Researcher: One residue stands out on this target, an archaeal HTH dtxR-type domain-containing protein: a proline set among greasy neighbours on a helix. The binder is a nanobody, and I want to know what suits the surface around that proline. Both chains are numbered sequentially as shown, not by an antibody scheme.
Target sequence: MRKAKDYLLTIYTLQRKYKVARVRDVANYLGLTKAAVTITVKGLVRRGLVKHERYSYIELTPQGESLAVPLYTSAQRLAAIFRELGMSSAIARSTAEYIVVSAPGNVLSQFLTALEAFKKGG
Starting binder sequence: EVQLVESGGGLVQTGGSLRLSCTASGSISDFFFVGWYRQVPGTQYELVAGILGPDNIDYEDSVKGRFTISRDNAKNTLYLQMNSLKPEDTGMYYCAGADLDAVTGSWGQGTQVTVSS

The two are predicted to dock like this:
Amino acid sequence: MRKAKDYLLTIYTLQRKYKVARVRDVANYLGLTKAAVTITVKGLVRRGLVKHERYSYIELTPQGESLAVPLYTSAQRLAAIFRELGMSSAIARSTAEYIVVSAPGNVLSQFLTALEAFKKGG
Amino acid sequence: EVQLVESGGGLVQTGGSLRLSCTASGSISDFFFVGWYRQVPGTQYELVAGILGPDNIDYEDSVKGRFTISRDNAKNTLYLQMNSLKPEDTGMYYCAGADLDAVTGSWGQGTQVTVSS
């Protein structure tokens, strides 16, 4: 489901920008309540993708990081291409993130390959 | 789901080379992403090199030109060729894979690389 990927991408993004990811920061980033975020984070803890204790930061486990890194890397590549095409940085980033968390893996793979081939030829 | 087992680590002098291997219990072609991470204990994991999809390769800046990632789908094996090793390359190296559709991540047990002066 897109929800888990959205959260993993967001947690990793916040960690890279601010060193830590807190429930409040995830909630603000995704436009959700802290309560909704807490429920989803508990599900991610059960799946072994994150660790979270009360009053502490959300931390990716190695398994969670192995998912978050390719999501983040793919989003960065798409956003860069979108900016080259003339999109503002904010719209380029949000559009790239939406595509990355929503697309099936094989679709995302073909999309990235096609865009890189087009950029090289153009 | 898929088990990853690393090998090929060891002690090597500055300027030396090592080749890491990672064998998967299942098909590595099913992963959207495969890659190598490294860690000095007490620090965050650092992505050293990764393959997105069929052949989209990315390297951490400090290893570009020295390290080469590759895979052999017939052998279900991922490789990291490490040349011109430096003491700062010392760390535990982990093989990892991601299935974005199942939303599962695989992470090996690691192989130690130690580069001495």
């Amino acid at each position: 489901m897109r929800k888990a990927k959205d959260y993993l991408l967001t947690i990793y993004t916040l960690q890279r920008k601010y060193k830590v990811a807190r429930v409040r920061d995830v909630a603000n980033y995704l436009g959700l309540t802290k309560a909704a975020v807490t429920i989803t984070v508990k599900g991610l803890v059960r799946r072994g993708l994150v660790k979270h204790e009360r009053y502490s930061y959300i931390e990716l486990t190695p398994q969670g990081e192995s998912l978050a890194v390719p999501l983040y890397t793919s989003a960065q590549r798409l956003a860069a291409i979108f900016r080259e095409l003339g999109m503002s940085s904010a719209i380029a980033r949000s559009t790239a993130e939406y595509i990355v968390v929503s697309a099936p893996g094989n679709v995302l793979s073909q999309f990235l390959t096609a865009l890189e081939a087009f950029k090289k030829g153009g | 789901e898929v088990q990853l087992v690393e090998s090929g680590g060891g002690l090597v002098q500055t300027g030396g080379s090592l080749r890491l291997s990672c064998t998967a219990s299942g098909s590595i072609s099913d992963f959207f992403f495969v890659g190598w991470y490294r860690q000095v204990p007490g620090t965050q994991y650092e992505l050293v090199a990764g393959i997105l999809g069929p052949d989209n390769i990315d390297y951490e800046d400090s290893v570009k030109g020295r390290f080469t990632i590759s895979r052999d789908n017939a052998k279900n094996t991922l490789y990291l060729q490490m040349n011109s090793l430096k003491p700062e390359d010392t760390g535990m190296y982990y093989c990892a894979g991601a299935d974005l559709d199942a939303v599962t991540g695989s992470w090996g047990q690691g192989t130690q690389v130690t580069v001495s002066s």
What meets the proline at the outset?

Modeller: That proline is P70. In the starting model, the binder's F32 and F33 from CDR1 and L52 from CDR2 all rest against it. Beside it, CDR2's N56 hydrogen-bonds to the target's R77. CDR3 covers the other flank: A98 sits on L67, L100 on L71, V103 on K5 and R47, and D101 on P104, with a side-chain hydrogen bond to the backbone of G105. Framework residues Y45 and W107 cover P62. All of this, and every effect we discuss, comes from computer-predicted structures scored at the binding interface, not from measurements.

Researcher: Trial 1 is G105A, near the end of the binder's CDR3. Hypothetically, would this mutation make the binder worse at binding the target or better?

Modeller: Neither; predicted binding is about the same, so the baseline stays as it is. G105 only grazes the target's Q63, S66 and L67, while A105 sits more firmly on Q63 and L67. One methyl group is probably too small an addition to matter much here.

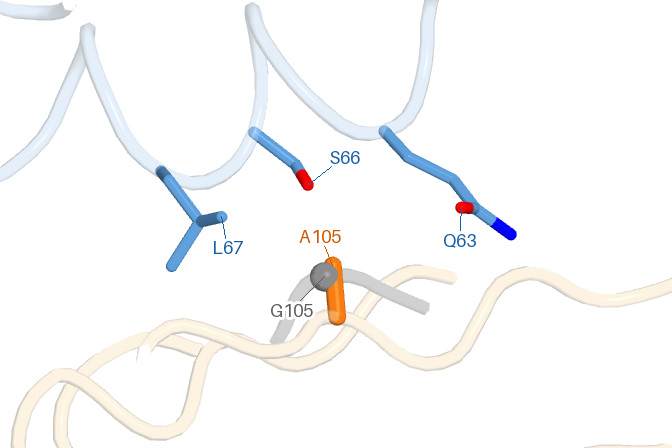
G105A in close-up, with the old side chain in gray, the new one in orange and the target's Q63, S66 and L67 in blue. Throughout, dashed lines are the polar contacts of just the one model drawn; only those that persist from model to model count as bonds in the text.

Researcher: Trial 2 is A102D, also in CDR3. Explain how it changes binding to the target.

Modeller: It leaves predicted binding roughly as is, and the baseline is kept. A102 has only a glancing contact with the target's R47, and so does D102. An acid near an arginine could attract it, but no salt bridge appears. Nearby, L100 and V103 gain contact with L67, while L100 loses its backbone hydrogen bond to K5 and F32 loses P70. Those shifts plausibly offset one another.

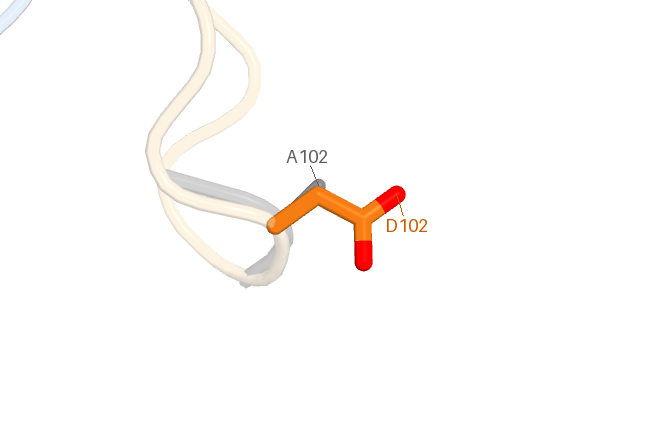
A102D in close-up, with no target residue close enough to be drawn.

Researcher: Trial 3 is D101Q, in the middle of CDR3. For this variant, indicate the direction of any change in binding to the target.

Modeller: Downward, and by a large margin: predicted binding deteriorates and the baseline stands. D101 lies against the target's P104 and its side chain hydrogen-bonds to the backbone of G105. With Q101 the model settles on no reliable docked arrangement, so there are no new contacts to read. Glutamine is polar but uncharged and longer, so it may not replace the compact acid.

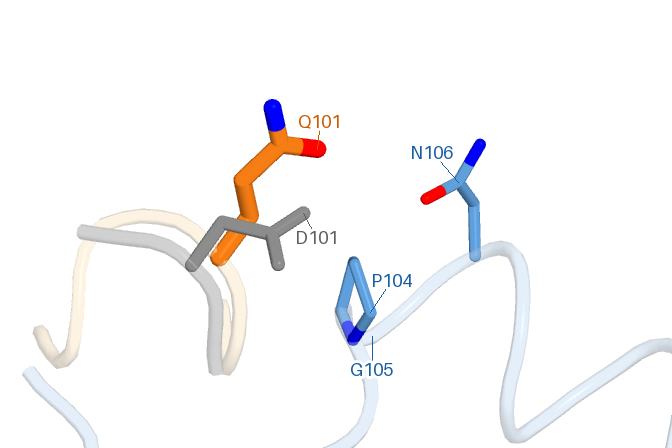
D101Q in close-up, beside the target's P104, G105 and N106.

Researcher: Trial 4 pairs A102W with G105L, putting two large side chains into CDR3. Is binding gained or reduced?

Modeller: Reduced, and heavily, in the prediction; neither mutation is carried forward. A102 and G105 both make only light contact in the baseline, with R47 and with Q63, S66 and L67 respectively. The double variant gives no trustworthy pose. Added bulk may not fit between the loop and the target, but the pair cannot show which residue is responsible.

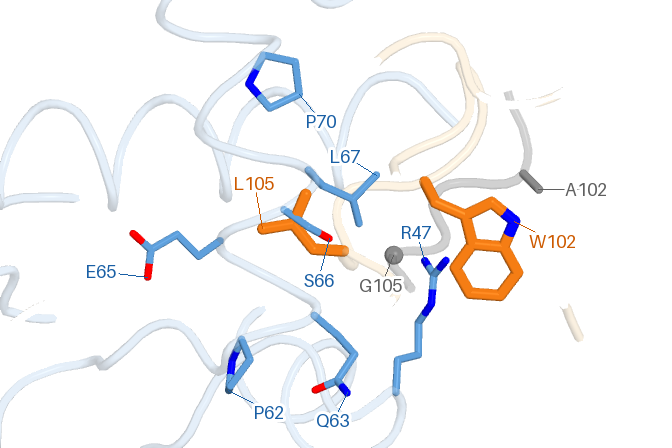
A102W and G105L laid onto the earlier design's pose, near the target's R47, Q63, S66 and L67.

Researcher: Trial 5 is A98G, at the start of CDR3. Does this variant show enhanced affinity over the baseline?

Modeller: No, the predicted affinity is diminished, so A98 stays. A98 sits against the target's L67, whereas G98 merely skims L67 and S66. G97 gains a backbone hydrogen bond to S66 and L100 reaches L67, but L100 loses its backbone hydrogen bond to K5 and V103 loses its packing there. The likeliest reason is the missing methyl group, which leaves less greasy surface for L67.

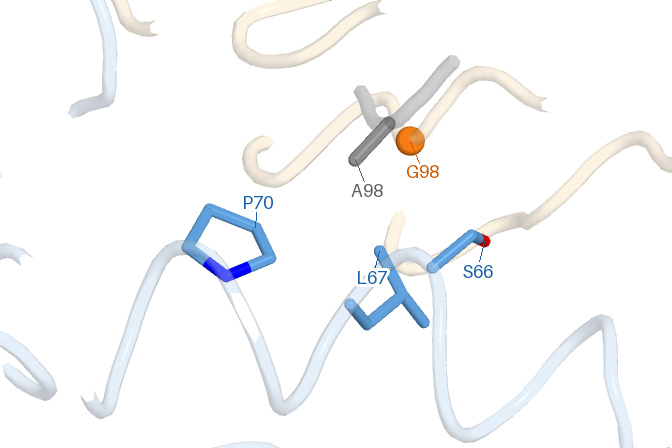
A98G in close-up, with the target's S66, L67 and P70.

Researcher: Trial 6 pairs T104W with G105Q, late in CDR3. Hypothetically, would the pair make this binder worse at binding the target or better?

Modeller: Far worse, by prediction, and the baseline holds. T104 lightly touches the target's L67, and G105 grazes Q63, S66 and L67. The variant's pose is too uncertain to supply contacts. Both replacements are much larger, so crowding is a reasonable suspicion, though the two effects cannot be separated.

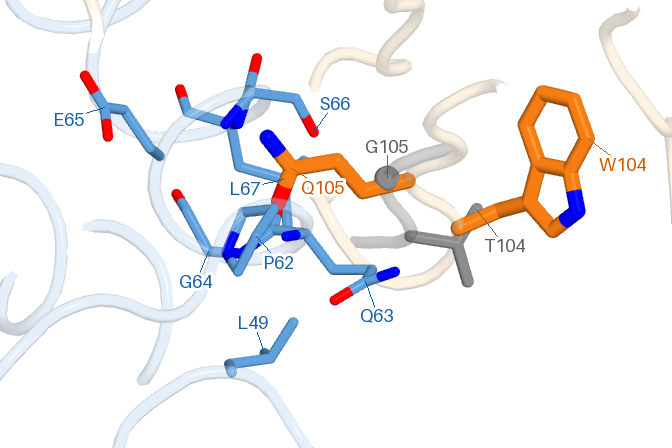
T104W and G105Q laid onto the earlier design's pose, near the target's Q63, S66 and L67.

Researcher: Trial 7 returns to position 101 with D101K. Explain how it changes binding to the target.

Modeller: It strongly erodes predicted binding, so D101 remains. The baseline aspartate has its contact with the target's P104 and its side-chain hydrogen bond to the backbone of G105. K101 reverses the charge and lengthens the side chain, and again no dependable pose emerges. Since the uncharged Q101 fares just as badly, charge reversal alone is unlikely to be the whole story; the short acid itself seems to matter.

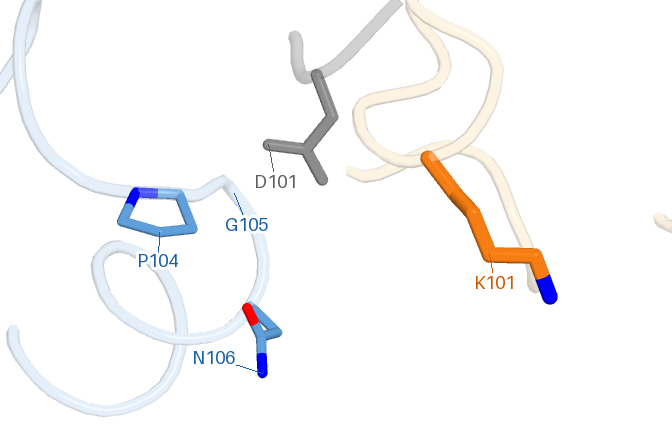
D101K laid onto the earlier design's pose, near the target's P104, G105 and N106.

Researcher: Trial 8 is F33H, in CDR1 and facing the proline. For this variant, indicate the direction of any change in binding to the target.

Modeller: Upward: binding is predicted to improve, and F33H joins the baseline. F33 lies against the target's P70, and H33 does the same. Histidine is still aromatic but more polar, which may suit a partly exposed spot. The contacts don't really explain the gain, since the only other listed change is a loss, L52 leaving P70.

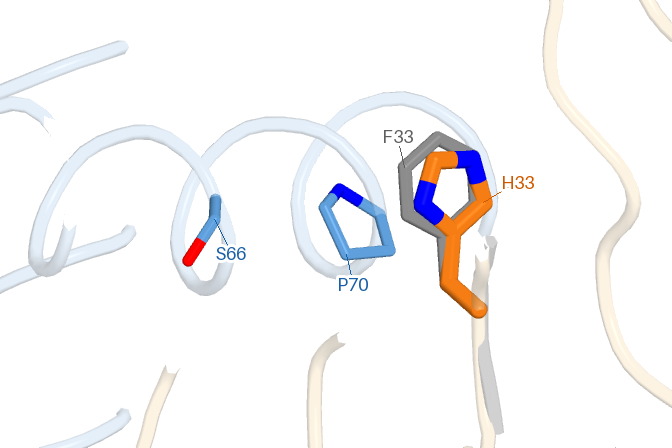
F33H in close-up, with the target's S66 and P70.

Researcher: Trial 9 adds N56I, in CDR2, to that baseline. Is binding gained or reduced?

Modeller: Gained, according to the prediction, so the baseline now carries F33H and N56I. N56 makes a hydrogen bond to the target's R77. I56 gives that up and instead packs against R77, L112 and E116, while neighbouring L52 also reaches L112. A greasy side chain plausibly suits L112 and the carbon-rich part of R77 better than a single polar contact does.

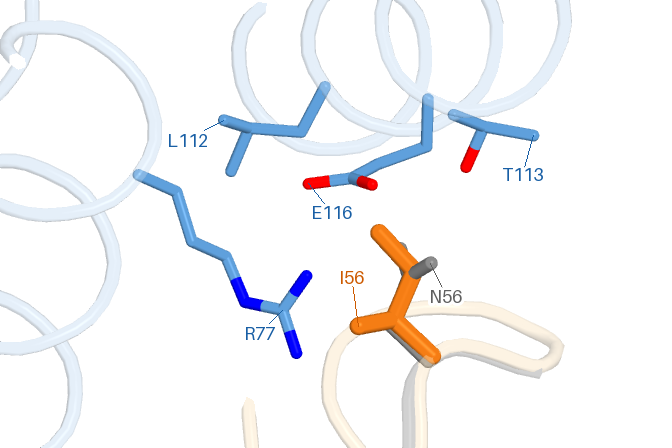
N56I in close-up, with the target's R77, L112, T113 and E116.

Researcher: Trial 10 is D58R, at the far end of CDR2. Does this variant show enhanced affinity over the baseline?

Modeller: No, it is much diminished in the prediction, and D58 is retained. D58 forms a salt bridge with the target's R77. R58 lies on T73 instead, and L52 loses L112. The simplest inference is charge: an attraction to R77 is replaced by a second positive group nearby.

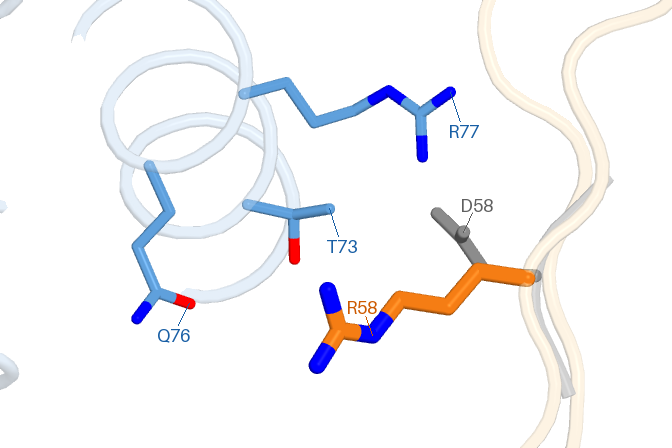
D58R in close-up, with the target's T73, Q76 and R77.

Researcher: Trial 11 pairs D99K with L100W in CDR3. Hypothetically, would the pair make this binder worse at binding the target or better?

Modeller: Far worse, in the prediction; both original residues stay. D99 just brushes the target's L67, and K99 finds no steady partner. L100 packs on L71 and has a backbone hydrogen bond to K5; W100 loses that bond but spreads over K5, P70, L71 and L108. L52 gains S74 and F32 loses P70. Wider contact alone would suggest a gain, so the contacts don't account for the size of the fall, and the pair hides which mutation drives it.

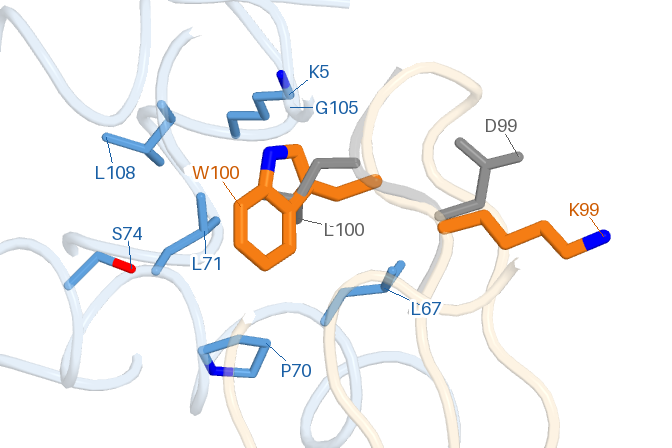
D99K and L100W in close-up, with the target's K5, P70, L71 and L108.

Researcher: Trial 12 pairs G97K with A98V, where CDR3 begins. Explain how the pair changes binding to the target.

Modeller: It severely erodes predicted binding, so the baseline is unchanged. G97 lightly touches the target's S66, but K97 has no steady contact. V98 still rests on L67, as A98 does. Elsewhere L100 gains K5, while A102 loses its backbone hydrogen bond to R47 and W107 loses S66. The extra bulk may shift the loop, though neither mutation can be blamed alone.

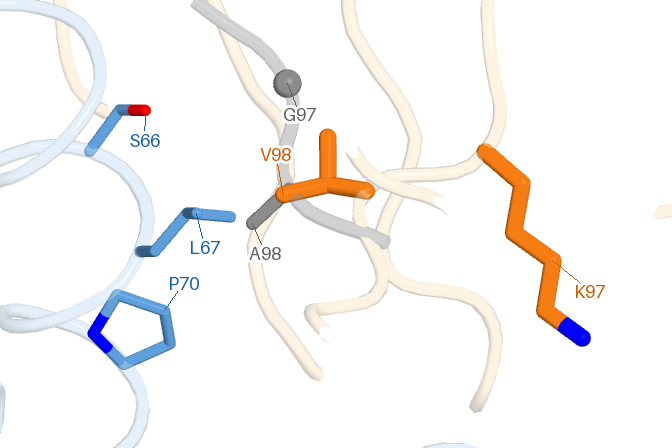
G97K and A98V in close-up, with the target's S66, L67 and P70.

Researcher: Trial 13 pairs D58N in CDR2 with D101F in CDR3. For this variant, indicate the direction of any change in binding to the target.

Modeller: Steeply downward: predicted binding deteriorates, and both aspartates stay. N58 keeps a hydrogen bond to the target's R77 but not the salt bridge. F101 loses P104 and the hydrogen bond to G105's backbone, with only slight contact to M1 in return. L52 also leaves L112, and V103 leaves R47. Losing two acids with distinct roles plausibly hurts, but their shares can't be divided here.

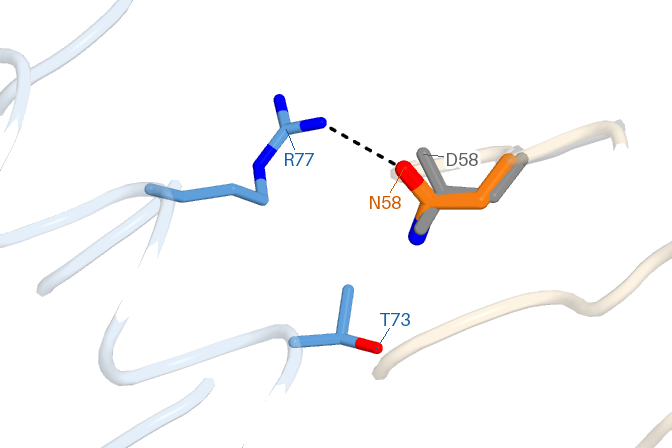
D58N in close-up, from the variant that also carries D101F, with the target's T73 and R77.

Researcher: Trial 14 pairs V103L with G105A in CDR3. Is binding gained or reduced?

Modeller: Neither; it is predicted to be about unchanged, and the baseline is kept. V103 packs on the target's M1, K5 and R47 and has a backbone hydrogen bond to R47. L103 keeps the packing and adds L67, but loses that bond. A105 gains a backbone hydrogen bond to Q63 and packs there. Y37 and W107 gain contacts too, while L52 loses L112 and A102 loses its backbone bond to R47. Gains and losses probably balance.

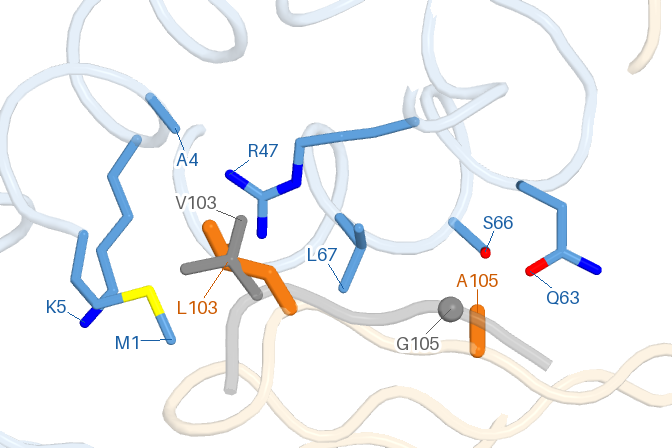
V103L and G105A in close-up, with the target's M1, K5, R47, Q63 and L67.

Researcher: Trial 15 pairs I56H with I57F in CDR2. Does this variant show enhanced affinity over the baseline?

Modeller: No, its predicted affinity is diminished, and both isoleucines stay. I56 packs on the target's R77, L112 and E116. H56 hydrogen-bonds to R77, T113 and E116 while still touching R77 and L112. I57 skims R77, and F57 adds a backbone hydrogen bond there. L52 swaps L112 for P70. The extra polar contacts may not repay the lost greasy packing, but the two mutations are not separated.

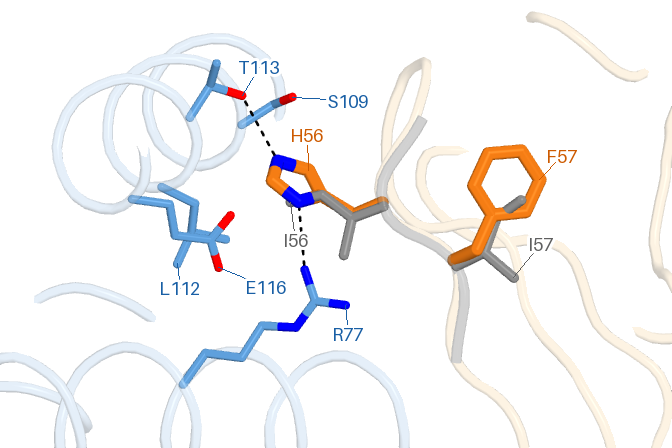
I56H and I57F in close-up, with the target's R77, L112, T113 and E116.

Researcher: Trial 16 pairs F32H in CDR1 with G53P in CDR2. Hypothetically, would the pair make this binder worse at binding the target or better?

Modeller: Better, by prediction, and both mutations enter the baseline. F32 covers the target's P70, G105, L108 and S109, whereas H32 keeps only G105. G53 scarcely meets S109, but P53 makes a backbone hydrogen bond to it. L52 moves from L112 to S109, I57 gains a backbone hydrogen bond to R77, and V103 trades packing on R47 for L67. Proline's stiffness may help hold CDR2 in place, but the pair leaves the credit shared.

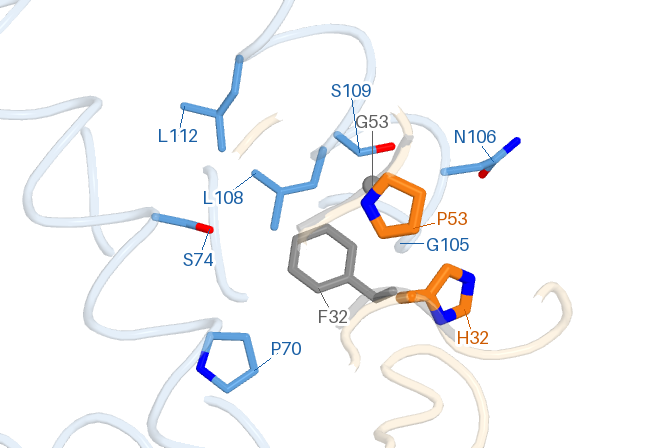
F32H and G53P in close-up, with the target's P70, G105, L108 and S109.

Researcher: Which design stands as the overall best, and how does it compare with the start?

Modeller: The baseline after trial 16, carrying F32H, F33H, G53P and N56I. It is predicted to bind far better than the start, with a confident modelled interface, though whether it truly binds is unknown.
Final binder sequence: EVQLVESGGGLVQTGGSLRLSCTASGSISDFHHVGWYRQVPGTQYELVAGILPPDIIDYEDSVKGRFTISRDNAKNTLYLQMNSLKPEDTGMYYCAGADLDAVTGSWGQGTQVTVSS

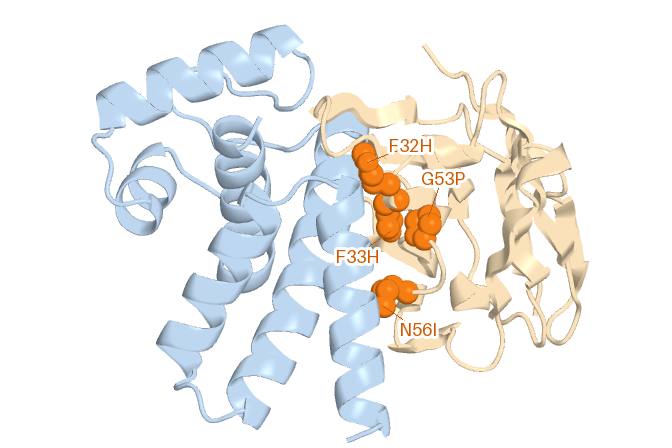
The whole final complex, target in pale blue and binder in pale orange, with the side chains that differ from the start as orange spheres.

Researcher: So what does this target want from a binder?

Modeller: The predictions favor short acids at two binder positions. D101 serves G105's backbone: glutamine and lysine each fail alone, and phenylalanine fails in a pair. D58 faces R77: arginine fails alone, while asparagine is tested only alongside D101F.

Position 56 favors a greasy side chain over R77 and L112; isoleucine beats asparagine, and histidine falls back, though only in a pair. Position 98 favors alanine on L67, since glycine is too little; valine is tested only with G97K, so its own effect is open. Position 103 accepts valine, or leucine when paired with G105A. Position 105 tolerates alanine, while leucine and glutamine appear only in failing pairs. Position 102 accepts alanine or aspartate, with tryptophan in doubt for the same reason.

Around P70, histidine is favored at position 33. At 32 it is favored only together with P53, so that lesson belongs to the pair. What to avoid is a positive charge facing R77, any replacement tried so far for D101, and, more tentatively, large side chains in CDR3, where more contact does not guarantee better predicted binding.